Designing a nanobody against an Mth938-like domain

How can a binder cover a surface where oily and charged side chains sit side by side? Burying nonpolar groups is favorable, but burying a charge is costly unless it finds a partner. A helix and neighboring strands pose this problem on our target, an Mth938-like domain-containing protein from Alphaproteobacteria.

Target sequence: MRSVPEVSERFLPERALIDSYGNGGFRFAGMSHQGSLLILADGMHAWRPGRFADVGLADFATVLSAGKQPAFLLFGTGATMHLPSPHLMQAFAEAGTALEAMTTGAAVRTYNILLAEKRDVAAALLAVELAR

Starting nanobody: QVQLVESGGGLVQAGDSLRLSCAASGLTSSILLMGWFRQAPGREREFVASIFLGSGHTYGTDSVKGRFAISRDNAKNTMYLQMNSLKPEDTAVYYCAALAEGGYDDGYAYWGQGTQVTVSS

A model of the two together, with the target as the first chain:
């Protein structure tokens, strides 16, 4: 049986700059996505968690799965910065992926900078109501 | 008034080393990411290296890999670029840039005025 990590719906087969965010979603590549966003080497994906309290290790399975893990993941924790749980931090340390927690606004800005520099950037972004 | 102040530039011979510093002051929030850029005459500004101040994770462009090392001192809000085995093609004005928590602007919000590095053959 081919076992594929649980992967949210992929919107694009490649990364795109985030044009705007807020109202519970993100706008990129001429489209609007309601909900949280997961960005990997293979594109832009819907991401399950709506709030930091809902985030669990399973939500990062595709980031941490065997093969090519990114060197780091930008983690937009919502309107305010939240520290990841010790279990999540341990899992990322064991996988060799640096977890960079910050507000979603900071993560969007950092993501766009790094993508424009053509760097291999990954991000997991909780949606927020107000852009900051 | 946020200020980034570079220091450590100068005129050196090929093969020499230099250490650049970028000190941040006047911040109302934590700096998340700092980077070095350079611009040689007649060329576009190019990315050199960056560091996440929280984790210490670093990245450098291929042209400087193995020769330049970026580091930080979070207590002083200061980033460093150690430049070894300098080549004439490293001649440029070097700029530091920073992204801080809580900003509203796109991109790196803060930039230094630059420091000249000149490497003679």
């Amino acid at each position: 049986m081919r076992s594929v990590p649980e992967v949210s719906e992929r919107f694009l087969p490649e990364r795109a700059l985030i044009d705007s965010y807020g109202n519970g979603g993100f706008r990129f590549a001429g489209m609007s996505h309601q909900g949280s966003l997961l960005i990997l080497a293979d594109g832009m994906h819907a991401w399950r968690p709506g709030r930091f309290a809902d985030v669990g290790l399973a939500d990062f399975a595709t980031v941490l799965s065997a093969g090519k893990q990114p060197a780091f993941l930008l983690f937009g924790t919502g309107a305010t910065m939240h520290l990841p749980s010790p279990h999540l931090m341990q899992a990322f340390a064991e996988a060799g992926t640096a977890l960079e927690a910050m507000t979603t606004g900071a993560a969007v800005r950092t993501y766009n900078i790094l993508l424009a520099e053509k760097r291999d950037v990954a991000a997991a972004l909780l949606a927020v109501e107000l852009a900051r | 008034q946020v200020q980034l102040v570079e220091s450590g530039g100068g005129l050196v011979q090929a093969g020499d080393s230099l250490r650049l510093s970028c000190a941040a002051s006047g911040l109302t929030s934590s700096i998340l990411l700092m980077g070095w850029f350079r611009q040689a005459p007649g060329r576009e500004r190019e990315f050199v290296a960056s560091i996440f101040l929280g984790s210490g994770h670093t990245y450098g462009t291929d042209s400087v890999k193995g020769r330049f090392a970026i580091s930080r001192d979070n207590a002083k809000n200061t980033m460093y670029l150690q430049m070894n085995s300098l080549k004439p093609e490293d001649t440029a004005v070097y700029y530091c840039a920073a992204l801080a928590e809580g900003g509203y602007d796109d991109g790196y919000a803060y930039w230094g005025q630059g420091t000249q590095v000149t490497v003679s053959s």

Nothing here is measured: the structures are predicted, and each outcome comes from comparing how the modelled interfaces score. Numbering runs sequentially along each chain rather than following an antibody scheme. Every replacement is made in the binder, on the running best, which is at first the starting nanobody.

1. Q: In CDR3, Leu99 lies against the target's Arg109, Thr110 and Ile113, and the Gly103 backbone hydrogen-bonds to that arginine. What happens with Leu99 to Gln and Gly103 to Gln?

A: The variant scores far below the start and has no reliable pose. Lost nonpolar packing or crowding at the glycine could be responsible, but this step cannot separate them.

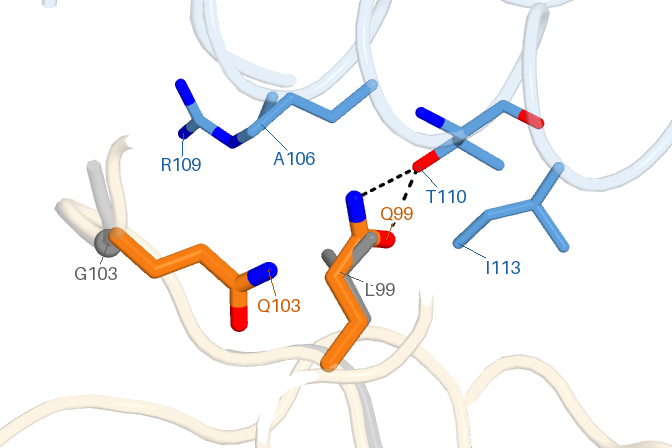
Leu99 to Gln and Gly103 to Gln near target Arg109, Thr110 and Ile113, with old side chains gray, new ones orange and target residues blue. Each close-up shows one of several predicted models, with close polar atoms joined by dashes; the discussion ignores those that don't recur across predictions.

2. Q: Tyr108 in CDR3 rests on the target's Ile113. How does Tyr108 to Val fare?

A: It scores far below the start, and the model cannot place it with confidence. Valine is nonpolar but probably too short to stand in for the ring.

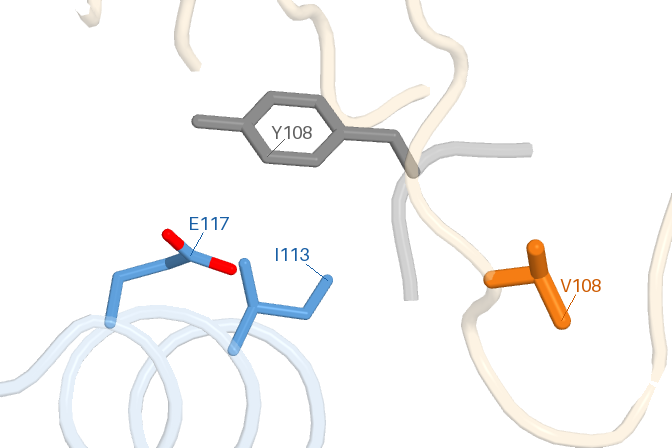
Tyr108 to Val beside target Ile113 and Glu117.

3. Q: Leu33 in CDR1 only grazes the target's Thr110 and Leu114. What comes of Leu33 to Ile?

A: The score falls far below the start, with no dependable pose. Such faint contacts do not explain this, though branching nearer the backbone may disturb the binder's own packing.

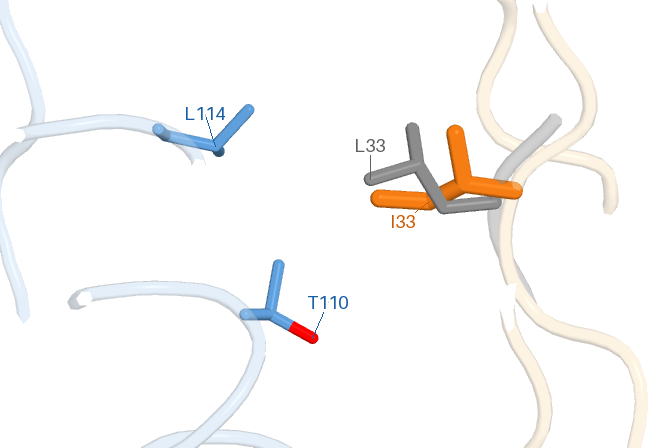
Leu33 to Ile near target Thr110 and Leu114.

4. Q: Gly107 in CDR3 just brushes the target's Ile113. What does Gly107 to Glu do?

A: It scores above the start and becomes the running best. Glu107 itself still only brushes Ile113. Elsewhere, binder Asp106 gains packing and a hydrogen bond with target Asn112, and binder Tyr108 hydrogen-bonds to target Glu117, while binder Ala100 loses its backbone bond to target Arg109. The benefit seems indirect, perhaps through a changed loop shape.

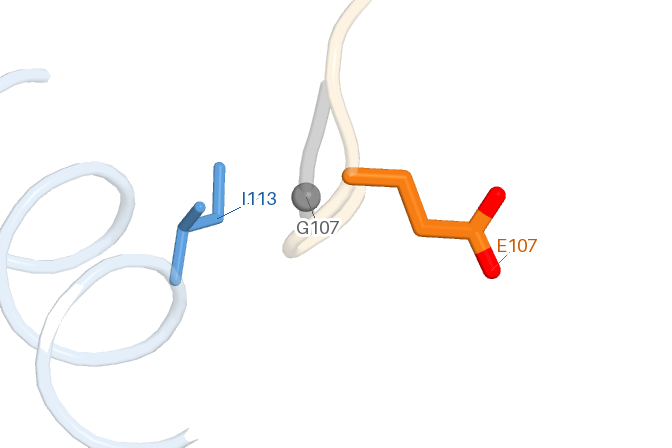
Gly107 to Glu beside target Ile113.

5. Q: Ser55 in CDR2 hydrogen-bonds to the target's Glu100, and Leu99 sits on the target's Thr110 and Ile113. What follows from Ser55 to Pro with Leu99 to Trp?

A: Together they score far below the running best, leaving the pose uncertain. Proline cannot donate a hydrogen bond and tryptophan is much bulkier than leucine, so either could be at fault.

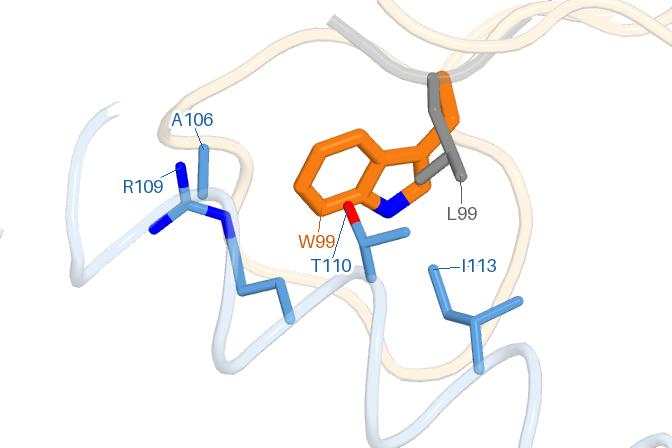
Leu99 to Trp near target Arg109, Thr110 and Ile113.

6. Q: In CDR3, Asp106 packs against and hydrogen-bonds to the target's Asn112, while Ala109 has no lasting target contact. How do Asp106 to Asn and Ala109 to Asp fare?

A: This pair scores above the running best and is carried forward. Asn106 keeps only the packing, while the new Asp109 forms a salt bridge with target Arg109. That arginine also gains bonds to the backbones of binder Ala100, Asp105 and Glu107. Binder Leu32 leaves target Met102, and binder Glu101 loses its bonds to target Thr103. Surrounding the arginine with partners plausibly outweighs these losses, though neither replacement is tested alone.

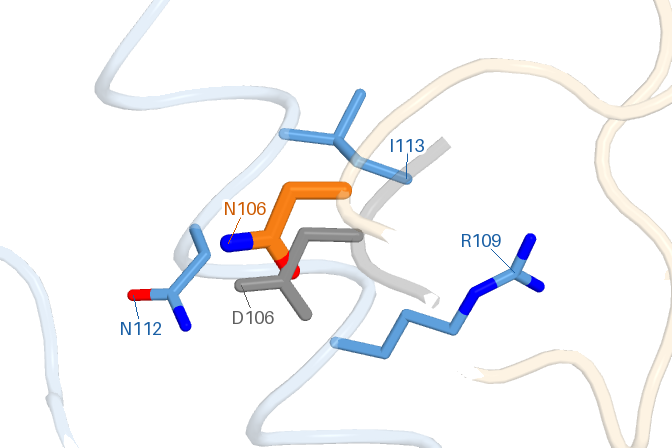
Asp106 to Asn near target Arg109, Asn112 and Ile113.

7. Q: Asn106 leans on the target's Asn112, while Tyr108 covers the target's Ile113 and Glu117 and hydrogen-bonds to the latter. What about Asn106 to Tyr with Tyr108 to Met?

A: The result scores far below the running best. Tyr106 only skims target Ile18, Asp19, Asn112 and Ile113. Met108 keeps the Ile113 contact but gives up Glu117, a likely cost, although Tyr106 may contribute.

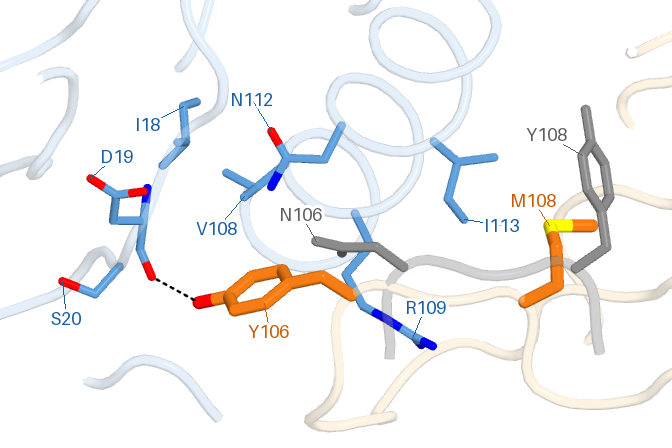
Asn106 to Tyr and Tyr108 to Met near target Ile18, Asp19, Asn112 and Ile113.

8. Q: Leu99 still packs against the target's Thr110 and Ile113. What is the effect of Leu99 to Tyr?

A: It scores far below the running best, and no trustworthy pose emerges. This step isolates position 99, and it suggests that the space against the helix suits a compact aliphatic group better than a large ring.

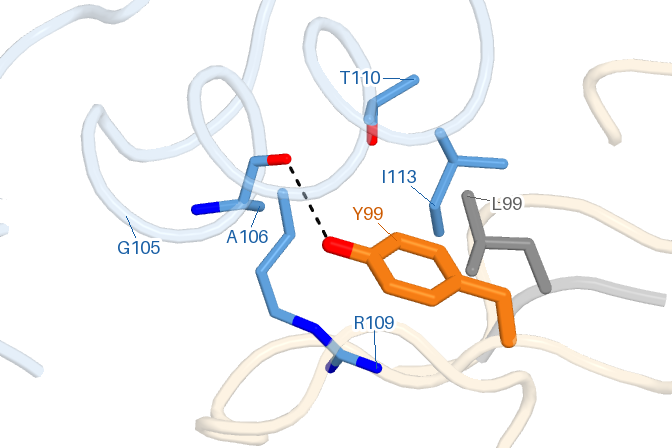
Leu99 to Tyr near target Arg109, Thr110 and Ile113.

9. Q: Tyr108 offers its ring to the target's Ile113 and a hydrogen bond to the target's Glu117. Where does Tyr108 to Gln land?

A: Far below the running best, without a settled pose. Glutamine can donate a hydrogen bond but lacks a broad nonpolar face. Taken with valine and methionine, this suggests that the position needs tyrosine's combination of ring, reach and polar tip.

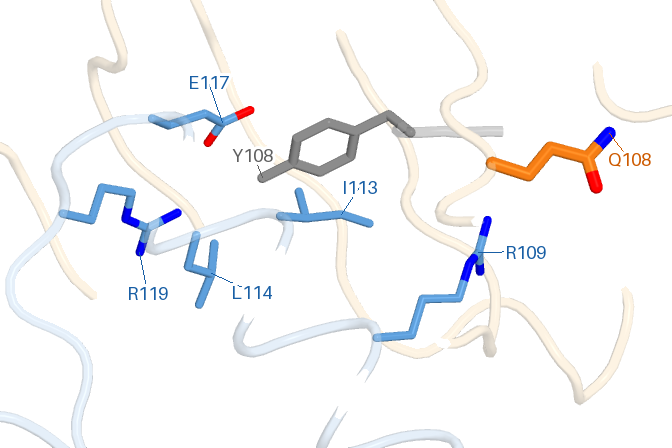
Tyr108 to Gln near target Ile113, Leu114 and Glu117.

10. Q: Ser50 in CDR2 hydrogen-bonds to the target's Arg119, and Leu99 contacts the target's Thr110 and Ile113. What results from Ser50 to Gly with Leu99 to Asp?

A: The design scores far below the running best and cannot be placed reliably. Glycine removes a hydroxyl, and aspartate brings charge to a largely nonpolar contact. Either could hurt.

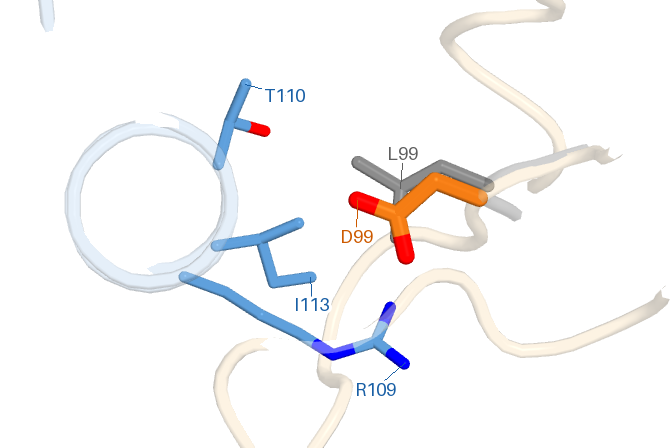
Leu99 to Asp near target Arg109, Thr110 and Ile113.

11. Q: Asp105 in CDR3 holds the target's Arg109 by a backbone bond and a salt bridge, and Asn106 touches the target's Asn112. How do Asp105 to Trp and Asn106 to Tyr compare?

A: They score below the running best. Trp105 lies against target Asp19, and Tyr106 against target Leu17 and Asn112. The added packing apparently does not repay the loss of both links from position 105 to the arginine.

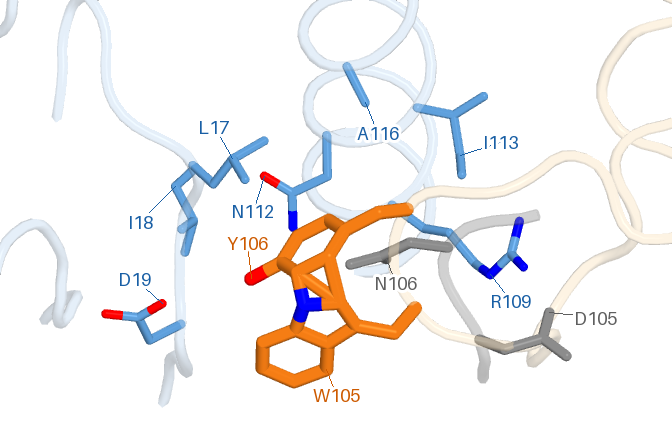
Asp105 to Trp and Asn106 to Tyr near target Leu17, Asp19, Arg109 and Asn112.

12. Q: The Gly103 backbone and the Asp109 side chain both engage the target's Arg109. What happens with Gly103 to Asp and Asp109 to Asn?

A: The score ends up far below the running best, with the pose in doubt. Asparagine cannot form the salt bridge, and the loop may need glycine's flexibility at 103. Their separate effects are unknown.

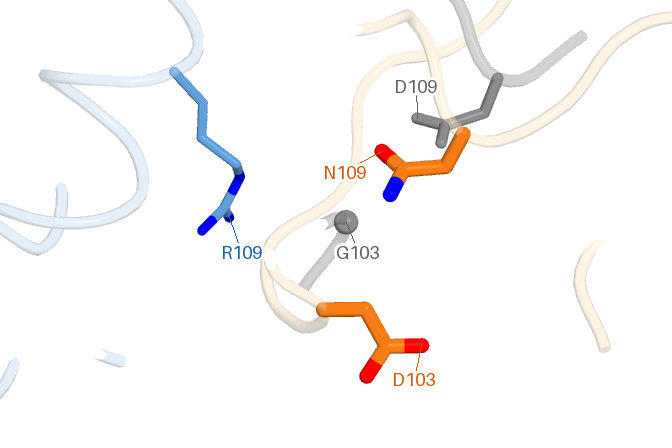
Gly103 to Asp and Asp109 to Asn around target Arg109.

13. Q: His57 in CDR2 touches the target's Ala98 and hydrogen-bonds to the target's Glu100, while Gly102 in CDR3 makes no steady contact. What do His57 to Phe and Gly102 to Glu bring?

A: The variant scores above the running best and takes its place. Phe57 gives up the hydrogen bond but spreads over target Ala71, Phe72 and Ala98, whereas Glu102 only grazes target Arg132. Binder Leu32 regains target Met102, and binder Asn106 loses its packing on target Asn112. A nonpolar ring on a nonpolar patch is the likelier explanation, but Glu102 may share the credit.

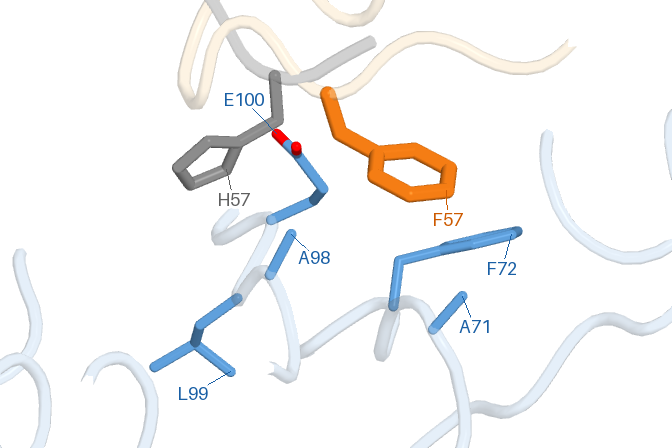
His57 to Phe near target Ala71, Phe72, Ala98 and Glu100.

14. Q: Phe52 in CDR2 rests against the target's Phe72, Leu74 and Glu100, and the Asp105 backbone bonds to the target's Arg109. How does Phe52 to Leu with Asp105 to Gly turn out?

A: It scores below the running best. Gly105 preserves the backbone bond, while Leu52 keeps Phe72 and Glu100 but misses Leu74. The smaller side chain may underfill this spot, though losing the aspartate could also matter.

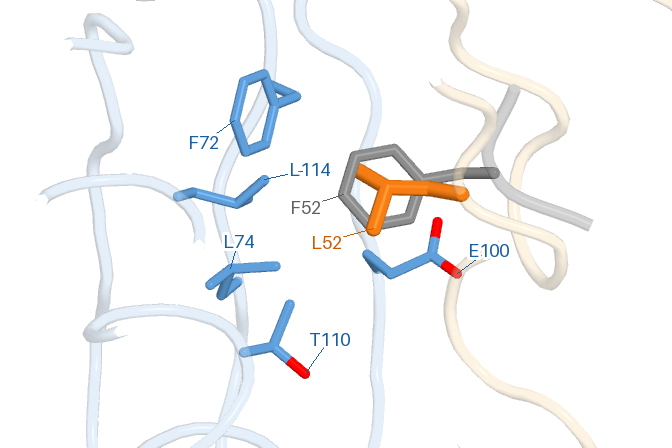
Phe52 to Leu near target Phe72, Leu74 and Glu100.

15. Q: Phe52 spans the same three target residues, and Glu102 lightly touches the target's Arg132. What comes of Phe52 to His with Glu102 to Arg?

A: This combination scores far below the running best and yields no convincing pose. Histidine is smaller and more polar than phenylalanine, and the new arginine could repel the target's. Neither explanation is tested alone.

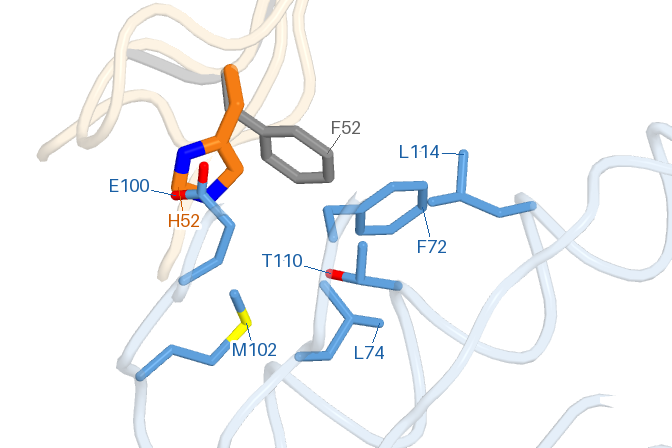
Phe52 to His near target Phe72, Leu74 and Glu100.

16. Q: Ser55 hydrogen-bonds to the target's Glu100. What does Ser55 to Lys do?

A: It scores far below the running best. Lys55 packs against Glu100 and bonds to it through the backbone, but no salt bridge appears. Opposite charges need suitable geometry, and a short hydroxyl seems to fit better here.

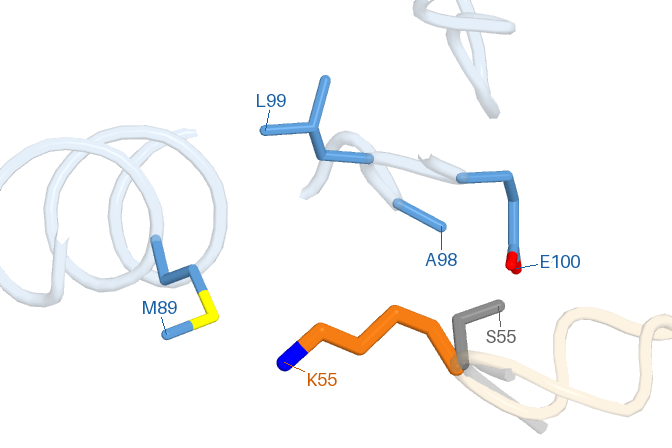
Ser55 to Lys near target Ala98 and Glu100.

17. Q: Ser55 still pairs with the target's Glu100, while Asn106 only brushes the target's Arg109, Asn112 and Ile113. What about Ser55 to Gly with Asn106 to His?

A: The pair scores below the running best. Gly55 reaches Glu100 by a backbone bond only, and His106 has no lasting contact. The missing hydroxyl would fit the lysine result, but histidine may add to the cost.

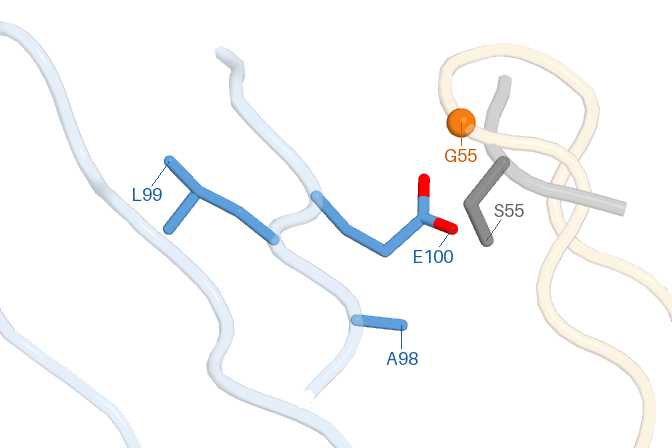
Ser55 to Gly near target Ala98 and Glu100.

18. Q: Phe52 contacts the target's Phe72, Leu74 and Glu100. How does Phe52 to Ile fare?

A: It scores far below the running best. Like leucine, Ile52 keeps Phe72 and Glu100 but fails to reach Leu74. Binder Phe57 also slips off target Ala98. Being nonpolar is apparently not enough, and the ring's size and shape seem to matter.

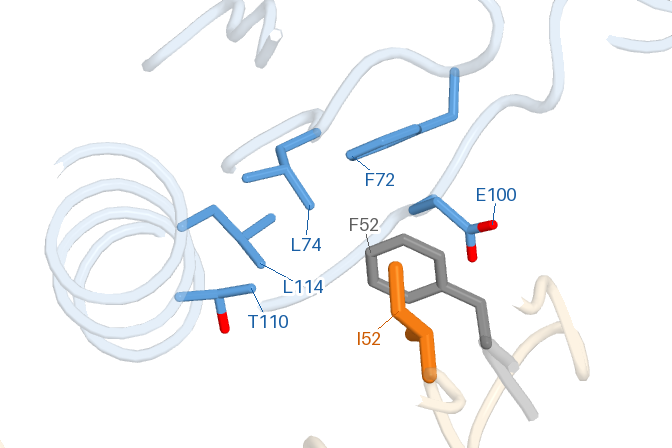
Phe52 to Ile near target Phe72, Leu74 and Glu100.

The best design overall comes from step 13 and carries His57 to Phe, Gly102 to Glu, Asp106 to Asn, Gly107 to Glu and Ala109 to Asp. It scores far above the start, and its interface is predicted with confidence.

Final nanobody: QVQLVESGGGLVQAGDSLRLSCAASGLTSSILLMGWFRQAPGREREFVASIFLGSGFTYGTDSVKGRFAISRDNAKNTMYLQMNSLKPEDTAVYYCAALAEEGYDNEYDYWGQGTQVTVSS

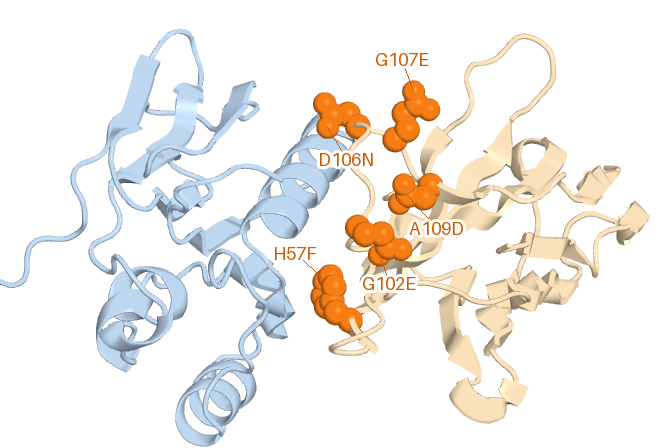
The final complex, with the target pale blue, the binder pale orange and the side chains that differ from the start shown as orange spheres.

What does this target want from a binder? On the helix, the predictions favor surrounding target Arg109 with an acidic side chain at binder position 109 and backbone bonds from binder Ala100, Gly103, Asp105 and Glu107. Target Ile113 is best served by binder Leu99 and Tyr108, with the tyrosine also bonding to target Glu117.

On the strands, the predictions favor phenylalanines at binder positions 52 and 57, covering target Ala71, Phe72, Leu74 and Ala98, and a small hydroxyl at binder position 55 for target Glu100. Binder Ser50 and Tyr59 meet target Arg119, although their separate contributions are untested.

The predictions argue against a large ring at binder position 99, loss of the ring at 52 or 108, lysine at 55 and isoleucine at 33. With less certainty, because these replacements come in pairs, they also disfavor polar groups at 99, side chains at 103 and bulky rings at 105 and 106.